# Sequence changes in a minibinder against an Asgard Holliday junction resolvase

The target was a Holliday junction resolvase from the Asgard group, or possibly one domain of it.

Target sequence: MTLVSGLGIQAERDLVHRFWSEGFAVLRAPASGGGTDLPRPDLIVGSVERQRFFVLEIKTIKRKVLYLQAEQIEGLIEFANRLGFEPVLGVKFKWQGKGFLFLKVPEQLEQVRDSANYKITLAEACRVGQSFGELIGAYRQEKVEDYLKEKE

Starting binder: MSLEFLKRLYKLIKERLEALKEEAKEKGDSKKYEEMIEWFEELLKEAKAQIKEEEKEEKEEEEKQ

The two are predicted to dock like this:
Amino acid sequence: MTLVSGLGIQAERDLVHRFWSEGFAVLRAPASGGGTDLPRPDLIVGSVERQRFFVLEIKTIKRKVLYLQAEQIEGLIEFANRLGFEPVLGVKFKWQGKGFLFLKVPEQLEQVRDSANYKITLAEACRVGQSFGELIGAYRQEKVEDYLKEKE
Amino acid sequence: MSLEFLKRLYKLIKERLEALKEEAKEKGDSKKYEEMIEWFEELLKEAKAQIKEEEKEEKEEEEKQ
């Protein structure tokens, strides 16, 4: 039954629709069987009007700590850098009364002790993470001069 | 609106792919470059497919009017 995995899939679909409703172009990463070792990001979103361009990894978890492999984070960063977009982690901690929290990668992730791996706790995500509206600049639309700094 | 942005995104991805191919030629090609190029090519195919689907839906709506 597909319903076992439906909670994570539905949350991603809801997020895709939110980006669409705000005028973003959204590309969902293709389901690849190509045999590549590099992790693929989940979503690529961009808005010329808002001057916001993100490569997103999306996680929905029931626990209060998300652990992330160094390889996954490094792959996300390189992919985003090659595209020229900002690498972002979107995490939803289920049943905490919170929506998605968005974190700049890697600087807003925590380092696992004695490891190259990363983590993010619910507490830290709440402390430094952005809401969807903050991520897309909805609360700071009046700062037009930042959006006028486009190269053409 | 969504279609216009998707077309601009397609152009951007294409520009980045061409730059990546040029860098691969200069650096003496490696497996990592080949894998990244494949990813960008798959992204272009996905974007092109979404553009075609969006254009088809717009045309079908026009025909109903």
């Amino acid at each position: 039954m597909t319903l076992v995995s439906g909670l994570g899939i539905q949350a991603e679909r809801d997020l895709v629709h939110r980006f669409w409703s705000e005028g973003f172009a959204v590309l969902r990463a293709p389901a690849s069987g190509g045999g590549t070792d590099l992790p693929r990001p989940d979503l690529i979103v961009g808005s010329v009007e808002r001057q916001r361009f993100f490569v997103l990894e999306i996680k929905t978890i029931k626990r209060k700590v998300l652990y992330l492999q160094a390889e996954q984070i490094e792959g996300l960063i390189e992919f985003a850098n090659r595209l020229g977009f900002e690498p972002v982690l979107g995490v939803k901690f289920k049943w905490q009364g919170k929506g998605f929290l968005f974190l700049k990668v890697p600087e807003q992730l925590e380092q696992v002790r004695d490891s190259a791996n990363y983590k993010i706790t619910l507490a830290e995500a709440c402390r430094v993470g952005q809401s969807f509206g903050e991520l897309i600049g909805a609360y700071r639309q009046e700062k037009v001069e930042d959006y006028l700094k486009e190269k053409e | 609106m969504s279609l216009e942005f998707l077309k601009r995104l397609y152009k951007l991805i294409k520009e980045r792919l061409e730059a990546l191919k040029e860098e691969a030629k200069e650096k003496g090609d490696s497996k990592k470059y080949e894998e990244m190029i494949e990813w960008f090519e798959e992204l272009l195919k996905e974007a092109k497919a979404q553009i075609k689907e969006e254009e088809k839906e717009e045309k079908e709506e026009e025909e109903k009017q």

All structures and effects on binding were computed, and none was measured experimentally.

## L20Y

L20Y underperformed the starting binder in silico. Binder L20, in helix 1, had rested against R82 on a target helix, whereas the mutant could not be placed reliably. The site may suit a compact aliphatic side chain better than a bulky ring.

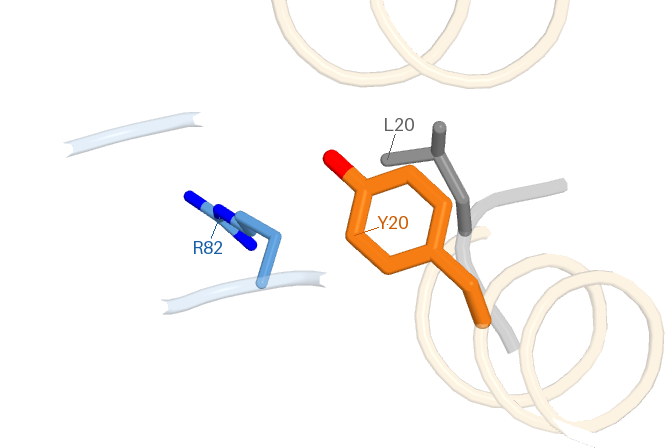
L20Y near target R82, with the old side chain gray, the new one orange and target residues blue. The close-ups each come from a single predicted structure, whose polar contacts are dashed; some don't hold up in repeat predictions, and the text doesn't count them.

## R8K, L20V, W39F and Q50E

The modelled interface deteriorated with R8K, L20V, W39F and Q50E. Binder W39, in helix 2, had contacted target L38, R40, P41 and F79, and L20 had met target R82; binder R8 and Q50 were peripheral. The mutant's placement was uncertain, and no single change could be blamed.

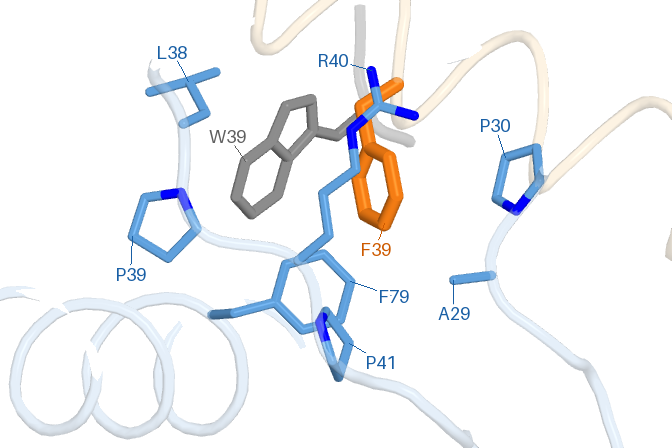
W39F among target residues including L38, R40, P41 and F79.

## E23L, F40R, E42N and A47E

Combining E23L, F40R, E42N and A47E also underperformed in silico, yielding no dependable binding geometry. The changes removed the acids that formed salt bridges from binder E23 to target R82 and binder E42 to target R40. They also put charges where binder F40 and A47 had met hydrophobic surface, including target F79, L83 and L27. Either effect could have been costly.

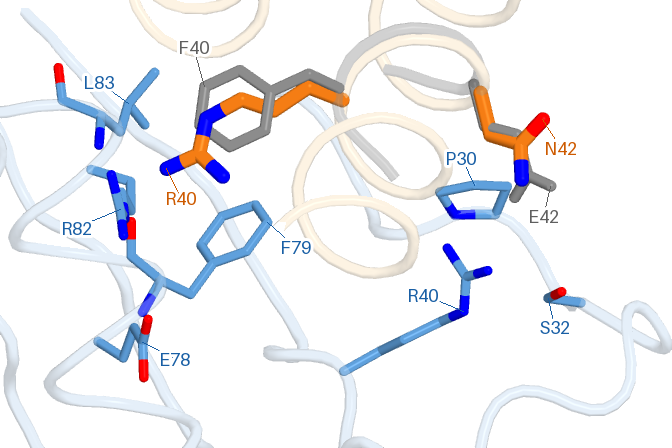
F40R and E42N near target R40, F79, R82 and L83, with the mutant overlaid on the earlier pose.

## R16K, F40D, A47I and Q50E

With R16K, F40D, A47I and Q50E, the modelled interface again deteriorated, and the binder's position was unresolved. Binder R16 had hydrogen-bonded to the target L83 backbone, which lysine might do less well. Aspartate was probably a poor substitute for binder F40 against target F79 and L83, although the changes were not separated.

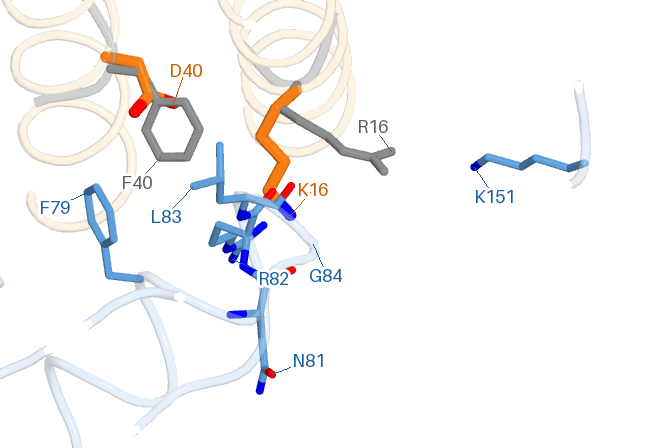
R16K and F40D near target F79, R82 and L83, with the mutant superimposed on the earlier pose.

## F5S, A19G, K32H and E41K

The mutant carrying F5S, A19G, K32H and E41K outperformed the starting binder by a wide margin in silico and became the current lead. In helix 1, F5 had lain against target A25; S5 instead hydrogen-bonded to the backbone of target loop residue V48, while binder L9 gained contacts with target A25 and F53. The smaller residue may have let the helix settle against the target's strands.

In helix 2, K32 had only grazed target E78, whereas H32 hydrogen-bonded to it and contacted target L38. Binder E35 also gained a hydrogen bond to the target D37 backbone. Binder positions 19 and 41 made no persistent contacts before or after. S5 and H32 were thus plausible contributors, though neither was tested alone.

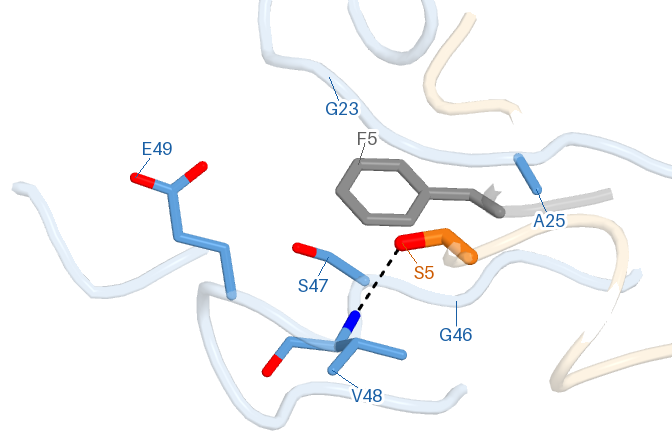
F5S beside target A25, S47 and V48.

## E4N, R16H, L43I and A47V

E4N, R16H, L43I and A47V together caused the modelled interface to deteriorate sharply, leaving no credible placement. Binder E4 had been marginal, but R16 had contacted target R82 and L83, and histidine may have been too short to keep its backbone hydrogen bond. Binder L43 and A47 had faced target strand residues I44 and L27, where β-branched replacements might fit poorly or destabilize helix 2.

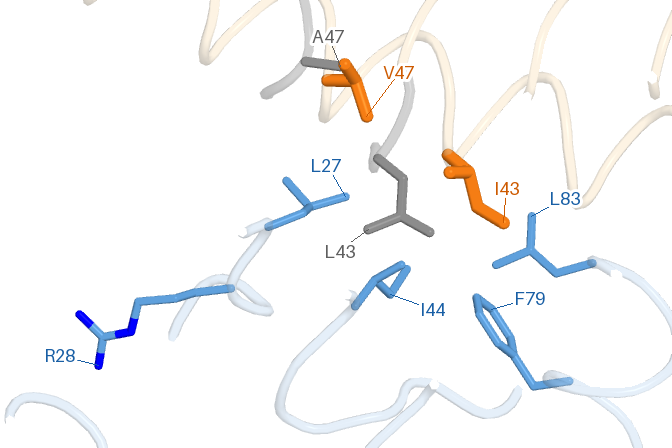
L43I and A47V facing target L27 and I44.

## W39F

On its own, W39F outperformed the current lead in silico and was carried forward. Binder F39 kept the tryptophan's contacts with target R40, P41, I44 and F79, and exchanged target L83 for A29. The gain came despite lost contacts from binder H32 to target L38 and binder E46 to target L27, suggesting that the smaller ring fitted this largely hydrophobic site better. Its earlier appearance in an underperforming mutant had involved other changes and a different background.

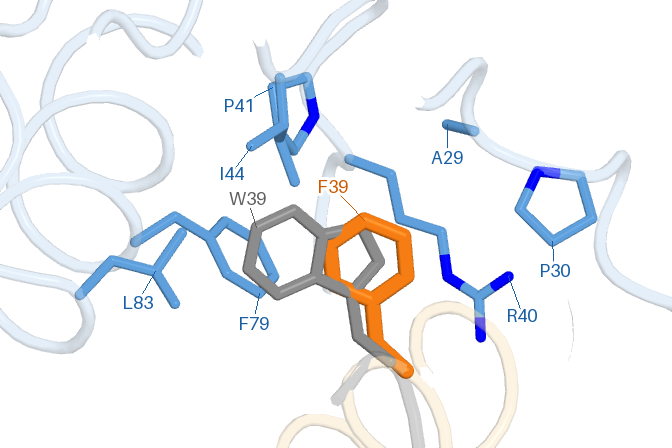
W39F among target A29, R40, P41, I44 and F79.

## R16F, L20T, E35K and F40A

R16F, L20T, E35K and F40A jointly underperformed the current lead by a large margin in silico. Binder F16 still reached target R82 and L83, but T20 lost target R82, and A40 lost target F79 and L83. Binder K35 gave up the glutamate's hydrogen bonds to the target T36–L38 loop. Relieving the like-charge pairing with target D37 apparently did not offset these losses.

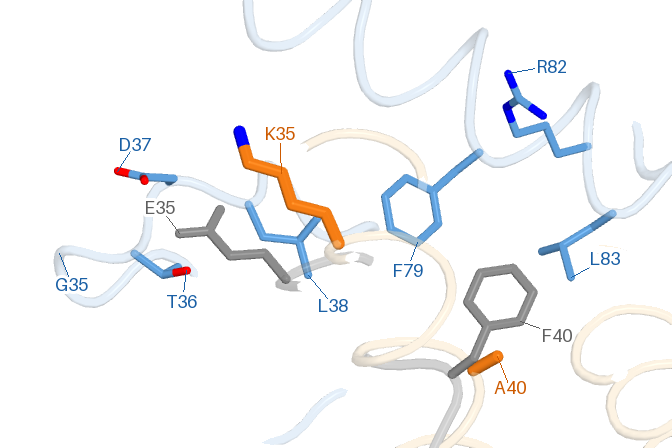
E35K and F40A near target T36, D37, L38, F79 and L83.

## R8F, L12K, L43A and E53K

The modelled interface improved with R8F, L12K, L43A and E53K, making this mutant the current lead. Binder F8 kept the arginine's contact with target V48 and added target F53, plausibly extending the hydrophobic interface. Binder K12 still met target F85, presumably through its aliphatic stem. Binder A43 only brushed target I44, which leucine had contacted firmly, and position 53 stayed clear of the target. Binder H32 also regained target L38, and F40 reached target R82. The individual contributions were unresolved.

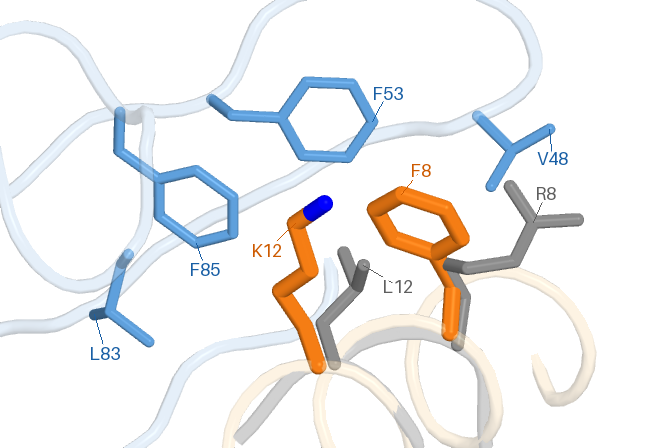
R8F and L12K near target V48, F53 and F85.

## E62A

E62A left the modelled interface about as favorable as before and was not retained. Neither residue at this position, near the binder's C-terminus, engaged the target. Binder E35 lost a packing contact with target D37 at no evident cost.

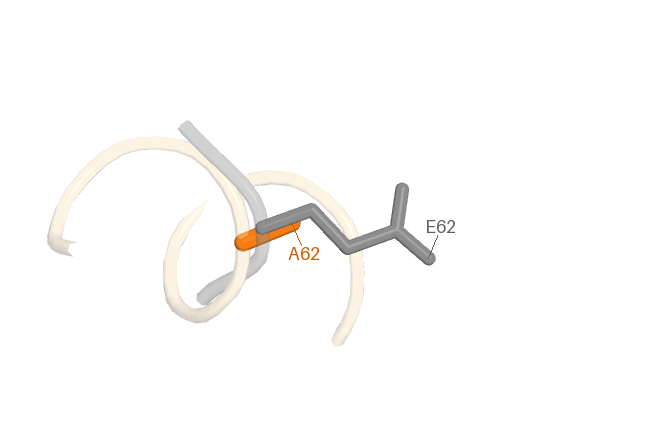
E62A, with no target residue near enough to show.

## Y33H, E35T, E46L and Q50L

The mutant with Y33H, E35T, E46L and Q50L underperformed in silico. Binder T35 still touched target L38 but lacked the glutamate's hydrogen bonds to the target D37 and L38 backbone. Binder E46 and Q50 had bonded to the backbone of target R28 and V26, which leucine side chains cannot do. These polar losses seemed a likelier cause than the loss of binder Y33's faint contact with target R82.

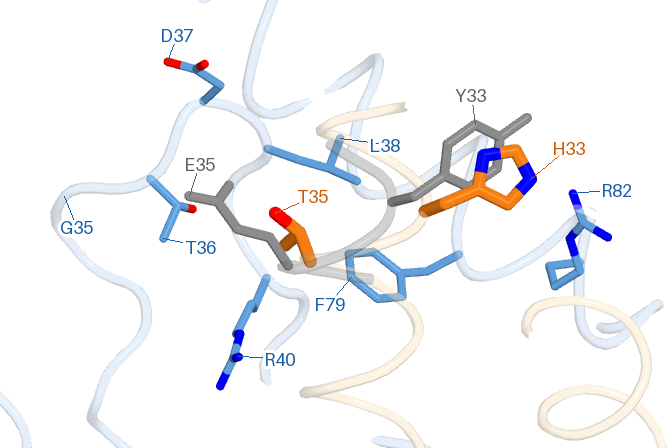
E35T and Y33H near target D37, L38 and R82.

## S2D, L20T, E42P and A43E

A large deterioration of the modelled interface followed S2D, L20T, E42P and A43E. Binder P42 kept target P30 but lost the salt bridge to target R40, and proline may have distorted helix 2. Binder E43 brought a charge near hydrophobic target L27, I44 and F79. Binder T20 only skimmed target R82, position 2 stayed marginal, and E35 lost its interactions with target D37.

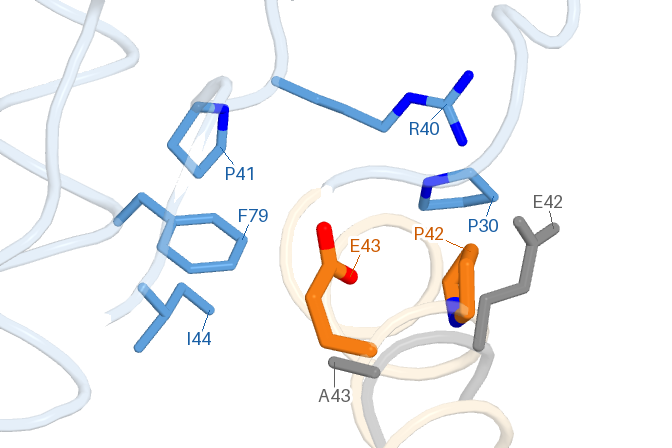
A43E and E42P near target P30, R40, I44 and F79.

## L6F, I13F, L20K and E35Q

L6F, I13F, L20K and E35Q underperformed the current lead in silico. Binder F6 retained target A25, F13 lost isoleucine's light contacts, and Q35 hydrogen-bonded to target D37 and the L38 backbone without a charge conflict. Binder K20 lost target R82, perhaps through repulsion, and the binder E23 salt bridge to that arginine disappeared. Although binder D29 formed a replacement, this rearrangement may have been unfavorable overall.

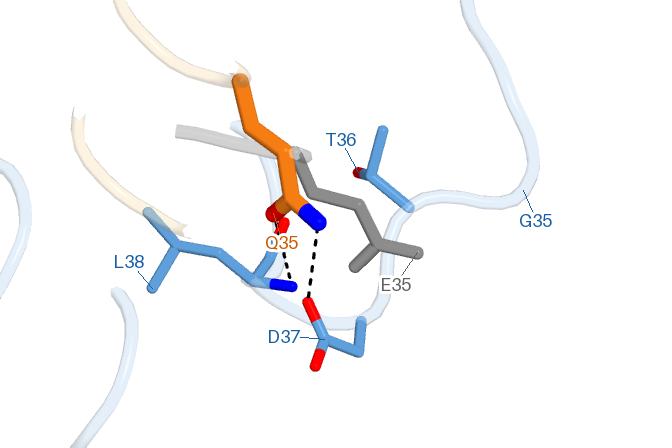
E35Q beside target G35, T36, D37 and L38.

## M1S, S2I, L20V and E55K

With M1S, S2I, L20V and E55K, the mutant performed on a par with the current lead in silico and was not adopted. At the binder's N-terminus, S1 lost methionine's contacts with target W20 and A25, while I2 settled against target G23. Binder V20 preserved the contact with target R82, suggesting that valine was tolerated, and position 55 remained outside the interface.

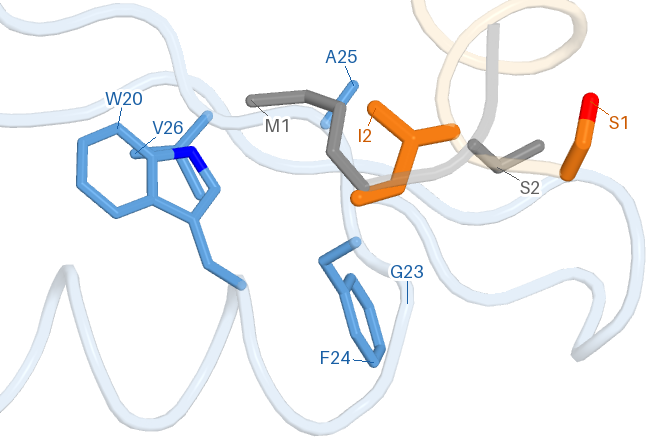
S2I and M1S near target W20, G23 and A25.

## S2I, I13A, H32F and M36L

The modelled interface deteriorated markedly with S2I, I13A, H32F and M36L. Binder F32 lost the hydrogen bond to target E78 and contacted target P39 instead. Binder L36 kept target F79 and gained R40, but lost target L38 and E78, while binder E35 lost its bond to the target D37 backbone. Positions 2 and 13 remained peripheral, pointing to disruption along helix 2 as the likelier cause.

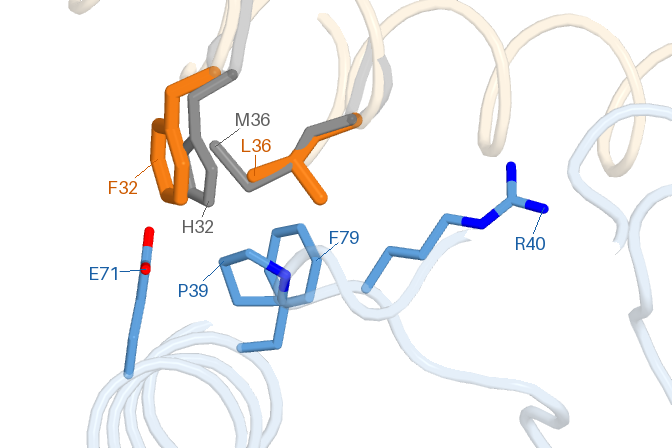
M36L and H32F near target P39, R40 and F79, with the old binder overlaid on the new pose.

## M1S

M1S alone roughly matched the current lead in silico and was not kept. Binder S1 merely grazed target G23, so methionine's contacts with target W20 and A25 appeared dispensable.

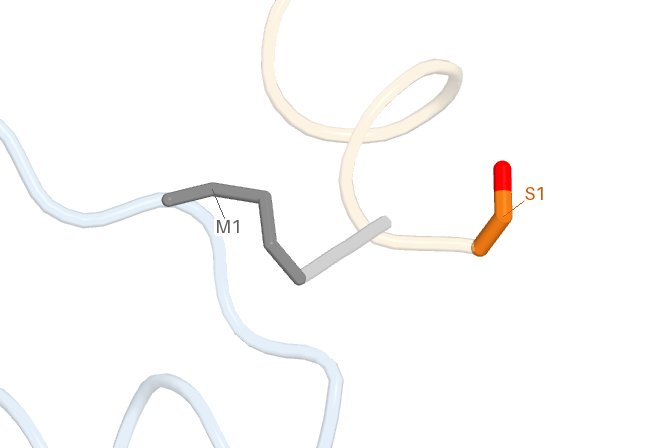
M1S, with the old binder overlaid on the new pose and no target residue near enough to show.

## Final design and target preferences

The best design carried F5S, R8F, L12K, A19G, K32H, W39F, E41K, L43A and E53K. It far outperformed the starting binder in silico, and its interface was predicted with confidence.

Final binder: MSLESLKFLYKKIKERLEGLKEEAKEKGDSKHYEEMIEFFKEALKEAKAQIKKEEKEEKEEEEKQ

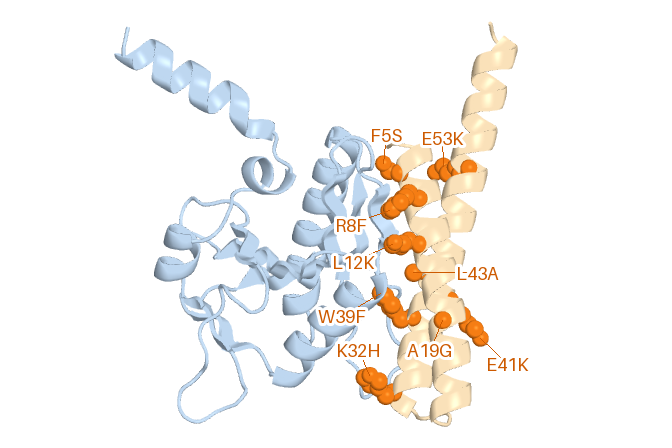
The final complex, with the target pale blue, the binder pale orange and side chains differing from the start as orange spheres.

The predictions favored a hydrophobic center with polar edges, although most evidence came from combined changes. On binder helix 1, they favored a small polar residue at 5 for the target V48 backbone, an aromatic at 8 for target V48 and F53, and leucine at 9 against target A25, L27 and F85. Target R82 suited arginine at binder position 16, leucine or valine at 20, and glutamate at 23.

On binder helix 2, the best-isolated preference was phenylalanine over tryptophan at 39. Together with M36 and F40, it covered target F79, while alanines at 43 and 47 faced the target's strands. The favored polar partners were binder H32 for target E78, E35 for the target D37–L38 backbone, E42 for target R40, and E46 and Q50 for the target R28 and V26 backbone.

The predictions argued against tyrosine at binder position 20. More tentatively, they disfavored polar residues there, charges at 40, 43 or 47, alanine at 40, proline at 42, and removal of the polar partners. Trimming binder M1 or E62 made little predicted difference.